# Design review: a nanobody against a Rothia MazG protein

The target is the NTP pyrophosphohydrolase MazG putative catalytic core domain-containing protein from Rothia.

Target sequence: MLKNDDYVYDMRDDDYYPPHLVQKVADELRKFDELLEAGERDPQKIQARADEVTKNINTLADEFDEEDSEIETVARESIAETFYLILKEYGLEEDFDIEELIAERDW

Starting nanobody, numbered sequentially along the chain: QLQLVESGGGLVQAGGSLRLSCTASGSSYRMGWFRQGPGKEREFVASITWDIGFKYYVDSVKGRFTISRDNAKNTLYLQMNSLKSEDTAVYYCAARSSRDSPHYDHWGKGTRVTVSS

The two are predicted to dock like this:
Amino acid sequence: MLKNDDYVYDMRDDDYYPPHLVQKVADELRKFDELLEAGERDPQKIQARADEVTKNINTLADEFDEEDSEIETVARESIAETFYLILKEYGLEEDFDIEELIAERDW
Amino acid sequence: QLQLVESGGGLVQAGGSLRLSCTASGSSYRMGWFRQGPGKEREFVASITWDIGFKYYVDSVKGRFTISRDNAKNTLYLQMNSLKSEDTAVYYCAARSSRDSPHYDHWGKGTRVTVSS
């Protein structure tokens, strides 16, 4: 599994992003990592977990807005890259298209 | 003092293709393409993390555009296929010079792409 600071690394230590919200995004991404660590490899189940995590991050975007922040280009890249890094840890990075994996995003 | 120089823009018919290039004077953490259409805000198109080659695209160009890099030449590319009139814009090369840069902090002057139909 990734280290805690490796989930959305580019959003950390940047005062534009509220740290408690960054950690909530990281906690959602860890749920995806946990599924793969547990050995799940069914593409439909992996996609379903990615959808769940992505939809929860959609909800967090409103909380960023309320604190004068935003899930903008750098944050979007960091979230997408974290999904990629998680997949790469288990040798799955060539089995999934990241943009399709997180297609439920509204950010 | 990272310098970014774009080239490859031009006039092309809808359905056609163009390849944009961006030569960088040094290394960076992440490079990408942005575009600004007439009367529009500048928008993200695609980016690549230089070391690991992770690519990310805006939905409107996925499957039509391909970002790539040549590490030896410090050159970023954008292959644009199946061009549409809505792809008409000035295309900017941009870079995040280090992992600690919170935003794209270096920009080229842009290269114009006009898609006619």

All structures and outcomes here are computed predictions of the interface, with no experiment behind them.

## The base of CDR3

The first candidate puts valine in place of the binder's Ser97 and ranks level with the starting design. Neither side chain makes a lasting contact with the target from this early part of CDR3, so the added hydrophobic surface probably has nothing to rest against. Serine stays.

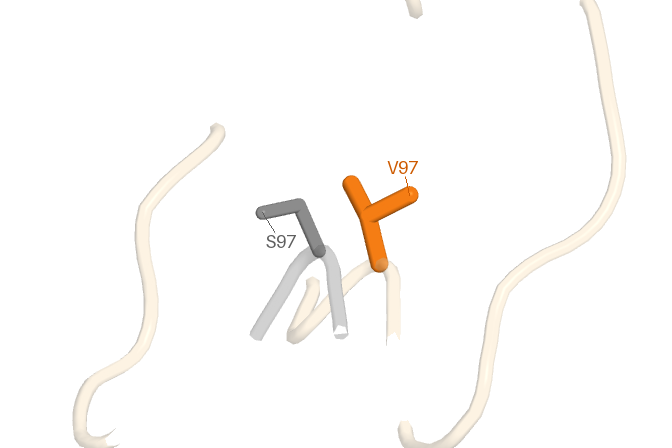
Valine in place of binder Ser97, with the old side chain gray and the new one orange; target residues, blue in other close-ups, are too distant to be drawn. The close-ups each come from a single predicted structure, whose polar contacts are dashed; the text counts only contacts that most of the models share.

## CDR2 and the helix bearing Glu77 and Glu81

With phenylalanine in place of Ser47, on the binder strand leading into CDR2, predicted binding is far weaker. The serine hydrogen-bonds to the target's Glu77, whereas the mutant cannot be placed reliably on the target. The ring cannot make that bond and may be too large for the space.

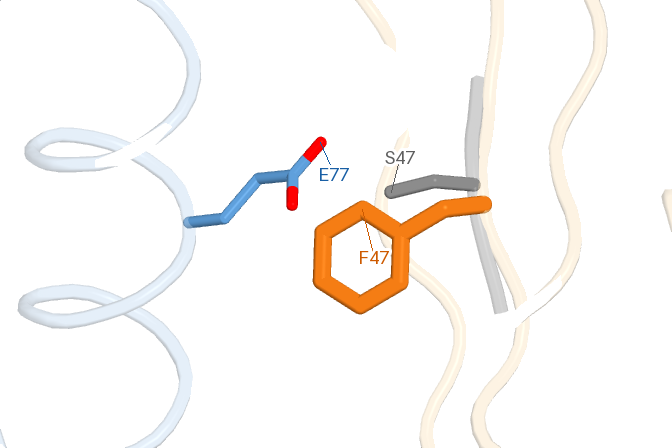
Phenylalanine in place of binder Ser47, shown with target Glu77.

Arginine in place of Ser47 also ranks far below the starting design. A positive charge might seem a natural partner for the target's Glu77, but again no trustworthy model of the complex emerges. Since an aromatic and a charged replacement fare alike, size is the likelier problem, and the small serine is kept.

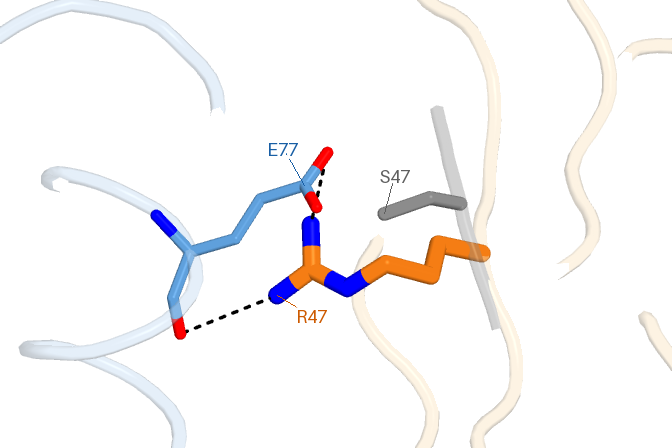
Arginine in place of binder Ser47, shown with target Glu77.

Leucine in place of Phe54, in the binder's CDR2, underperforms in silico. The phenylalanine lies against the target's Ala80, Glu81, Tyr84 and Ile98, and leucine no longer reaches Ala80. Binder Thr49 also loses its hydrogen bond to Glu81. New packing of binder Tyr56 against target Arg105 and a salt bridge from binder Arg96 to target Glu77 do not compensate, which suggests that this patch needs a broad ring.

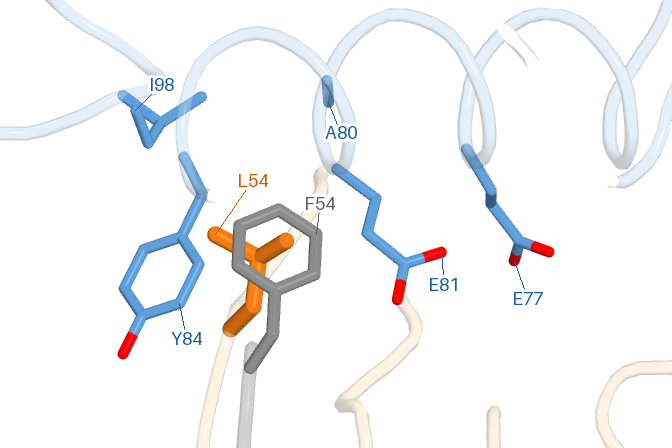
Leucine in place of binder Phe54, among target Glu77, Ala80, Glu81, Tyr84 and Ile98.

Arginine in place of Thr49, also in CDR2, comes out far ahead in the prediction. Where threonine offers the target's Glu81 a hydrogen bond, arginine lies along it and forms a salt bridge, a charge pairing that plausibly explains the gain on this acidic helix. Binder Tyr29 meanwhile gives up its own hydrogen bond to Glu81 and settles against target Asp10. This candidate becomes the best design so far.

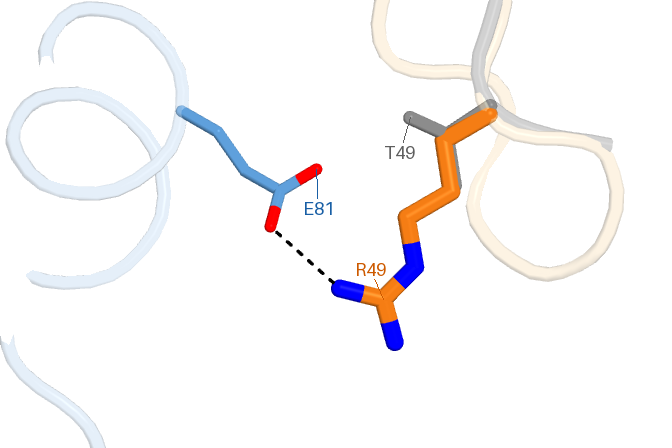
Arginine in place of binder Thr49, beside target Glu81.

Putting glycine in place of the new Arg49 makes predicted binding far weaker. Without a side chain, the position loses its salt bridge and packing with the target's Glu81, and binder Arg30 loses a salt bridge to target Asp10. Binder Ile52 and Arg96 pick up packing against target Glu81 and Val74 respectively, apparently a poor substitute for the charge pairs. Arg49 is carried forward.

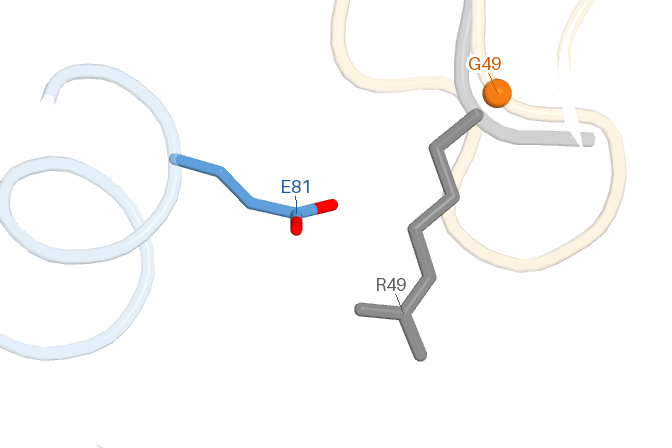
Glycine in place of binder Arg49, beside target Glu81.

## Along the helix, from Glu77 to Tyr84

The candidate with glycine in place of Tyr104, late in CDR3, ranks lower than the best design so far. Tyrosine rests against the target's Glu77 and hydrogen-bonds to it, and glycine does neither. Binder Tyr29 also loses its packing on target Asp10, and binder Tyr56 its hydrogen bond to target Arg105. New contacts from binder Arg99 to target Asp6 and from binder His103 to target Asp10 do not make up the difference.

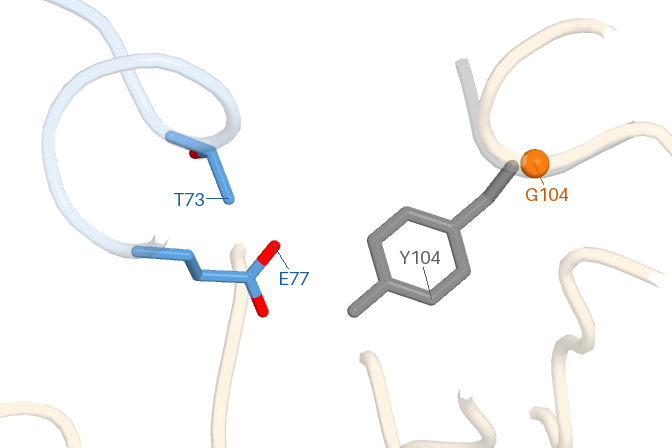
Glycine in place of binder Tyr104, with target Thr73 and Glu77.

Valine in place of Ile52, in CDR2, comes out far behind in the prediction. Isoleucine sits against the target's Tyr84, while valine, one carbon smaller, only grazes it. Hydrophobic reach seems to matter here, although this contact alone hardly explains so large a drop. Isoleucine stays.

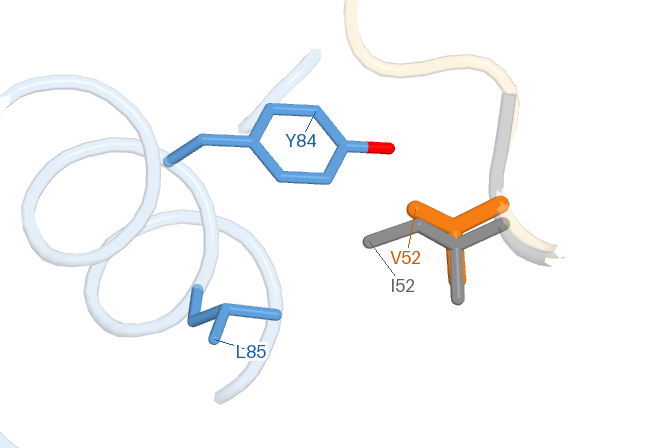
Valine in place of binder Ile52, with target Tyr84 and Leu85.

With histidine in place of Tyr104, the binder underperforms in silico. Although histidine is aromatic and can form hydrogen bonds, it keeps no steady hold on the target's Glu77, and the bond from binder Tyr56 to target Arg105 disappears again. Together with the glycine result, this suggests that engaging Glu77 takes the length of tyrosine, which is retained.

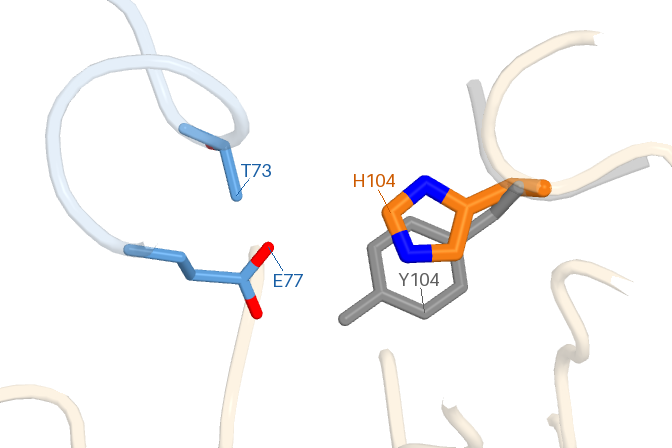
Histidine in place of binder Tyr104, with target Thr73 and Glu77.

## CDR1, CDR3 and the stretch from Asp10 to Asp14

Predicted binding is stronger with arginine in place of His103 in CDR3. The histidine only brushes the target's Val74, whereas arginine forms a salt bridge with Asp14 in an acidic target loop. Its longer side chain and dependable positive charge probably make that pairing possible. Arg103 joins Arg49 in the best design so far.

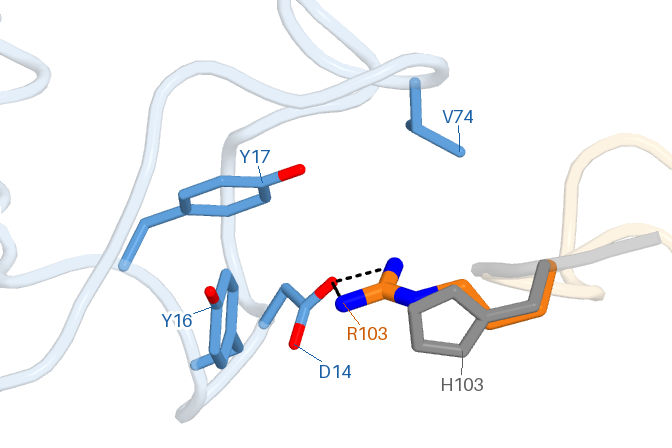
Arginine in place of binder His103, near target Asp14, Tyr16, Tyr17 and Val74.

Phenylalanine in place of Tyr29, in CDR1, ranks lower. In the best design so far, this tyrosine hydrogen-bonds to the target's Asp10 and leans against it, but phenylalanine makes only glancing contact. The mutation removes just the hydroxyl, so that group appears to supply the bond and help hold the ring in position. Tyrosine is kept.

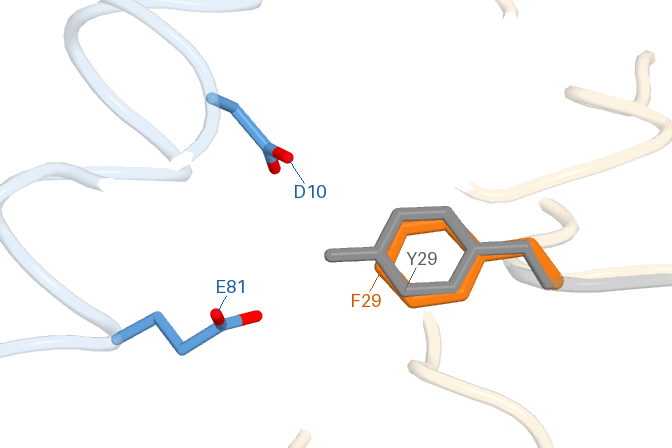
Phenylalanine in place of binder Tyr29, with target Asp10 and Glu81.

Lysine in place of Pro102, in CDR3, leaves the prediction essentially unchanged. Proline skims the target's Asp14 and Val74, and lysine extends that faint contact to Arg12 and Asp13 without forming a salt bridge. A positive charge that is merely near the acidic loop seems to add little, and the mutation is not adopted.

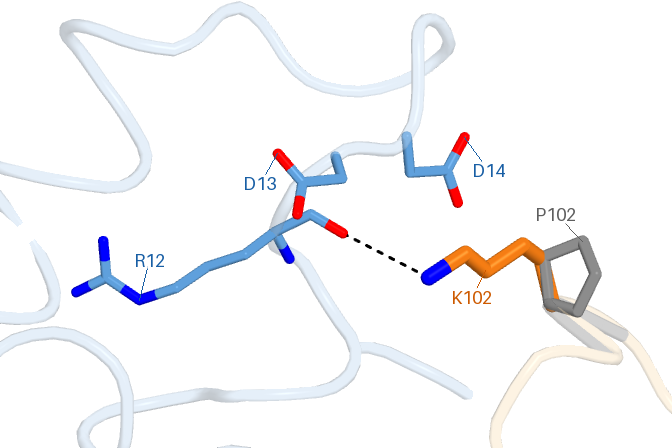
Lysine in place of binder Pro102, near target Arg12, Asp13 and Asp14.

A candidate with threonine in place of Ser28 ranks about even with the best design so far. Although this CDR1 position adjoins Tyr29, neither serine nor threonine engages the target consistently, so the extra methyl group presumably has no part in the interface. Serine remains.

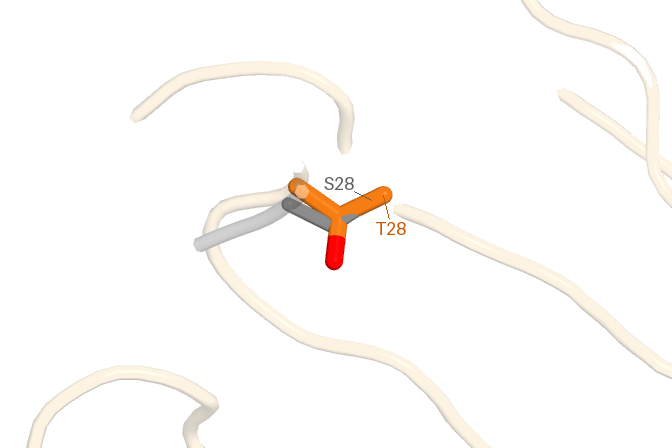
Threonine in place of binder Ser28, with no target residue near enough to be drawn.

With lysine in place of Asp100, in CDR3, predicted binding is about the same. Reversing a negative charge might be expected to help against so acidic a target, but neither residue finds a steady partner on it. Overall charge seems to count for less than specific pairing, and aspartate stays.

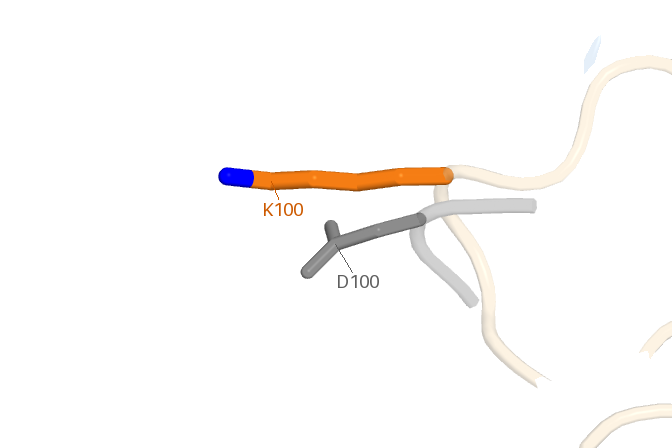
Lysine in place of binder Asp100, with no target residue near enough to be drawn.

## The patch around Ala80, Tyr84 and Ile98

Leucine in place of Phe54, now in a binder carrying Arg49 and Arg103, comes out far behind in the prediction. Leucine keeps contact with the target's Glu81 and Tyr84 but lets go of Ala80 and Ile98. Binder Tyr29 and Arg30 also lose their hold on target Asp10, with Arg30 pairing with target Glu77 instead, while binder Tyr56 and Tyr57 gain contacts with target Arg105. These scattered changes suggest that the binder sits differently without the ring, which may be why the mutation costs more than before.

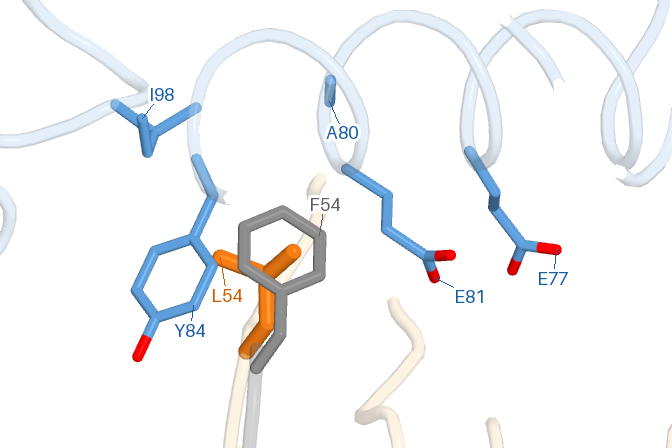
Leucine in place of binder Phe54, among target Glu77, Ala80, Glu81, Tyr84 and Ile98.

Tyrosine in place of Phe54 underperforms in silico as well. Its ring covers the same target residues, Ala80, Glu81, Tyr84 and Ile98, but binder Tyr56 loses its hydrogen bond to target Arg105. The local contacts do not explain the drop, though the hydroxyl may be awkward to accommodate in a largely nonpolar patch. Phenylalanine is retained.

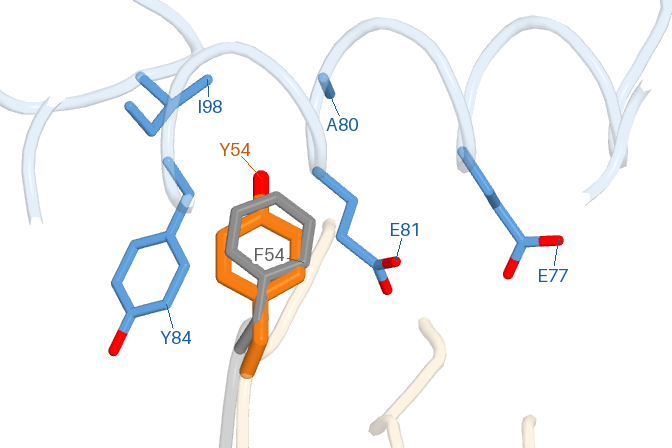
Tyrosine in place of binder Phe54, among target Glu77, Ala80, Glu81, Tyr84 and Ile98.

## CDR3 and the loop at Asp13

Phenylalanine in place of Pro102 outperforms the best design so far in silico. Where proline makes only marginal contact, the ring lies against the target's Asp13 and Asp14. Nearby, binder Arg99 gains a salt bridge to Asp13 and hydrogen bonds to the backbone of target Tyr9 and Arg12. Binder Arg49 loses its packing against target Glu81 but keeps the salt bridge. Since lysine here made no difference, the gain probably comes from the ring and the accompanying Arg99 contacts more than from removing proline. The mutation is kept.

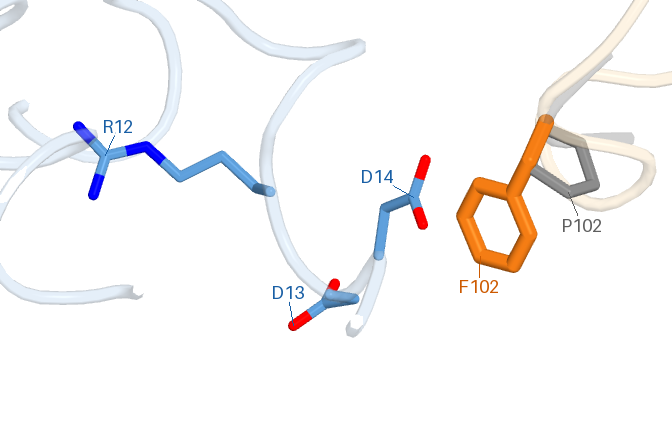
Phenylalanine in place of binder Pro102, near target Arg12, Asp13 and Asp14.

## The interface as a whole

The best design overall has arginine in place of Thr49, phenylalanine in place of Pro102 and arginine in place of His103. It ranks far higher than the starting nanobody, and its interface is predicted with confidence.

Final sequence: QLQLVESGGGLVQAGGSLRLSCTASGSSYRMGWFRQGPGKEREFVASIRWDIGFKYYVDSVKGRFTISRDNAKNTLYLQMNSLKSEDTAVYYCAARSSRDSFRYDHWGKGTRVTVSS

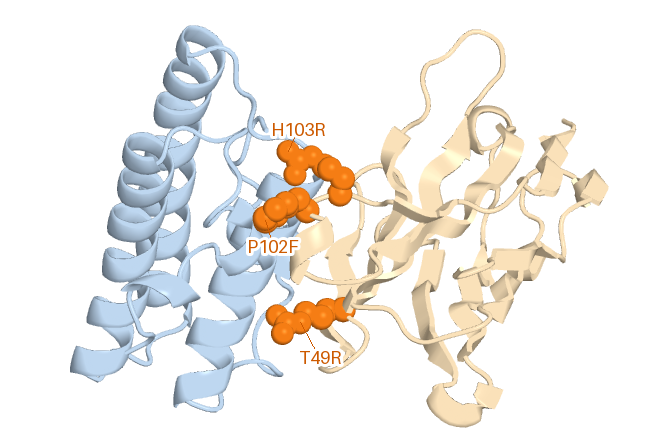
The whole final complex, with the target pale blue, the binder pale orange and the side chains that differ from the start as orange spheres.

Against this acidic target, the predictions favor positive side chains that reach a specific carboxylate: arginine at binder position 49 for target Glu81, the largest gain seen, and at 103 for target Asp14. They also favor hydroxyl groups at the proper distance, with binder Ser47 and Tyr104 bonding to target Glu77 and binder Tyr29 to target Asp10. For packing, they prefer phenylalanine at 54 over target Ala80, Tyr84 and Ile98, isoleucine at 52 against Tyr84, and phenylalanine at 102 against Asp13 and Asp14.

Other modelled contacts are untested by mutation. Binder Arg30 and Arg96 pair with target Asp10, binder Arg99 with target Asp13, binder Asp59 with target Arg105, and binder Lys62 with target Asp97 and Glu99. The binder's Phe34 and Phe44 cover target Thr73, and its Tyr56 and Tyr57 lie against target Glu99.

The predictions disfavor bulky residues at binder position 47, smaller side chains at 49, 52, 54 or 104, removing the hydroxyl at 29 and adding one at 54. They are indifferent to the mutations tried at 28, 97 and 100, and to lysine at 102, none of which gives the side chain a firm partner on the target.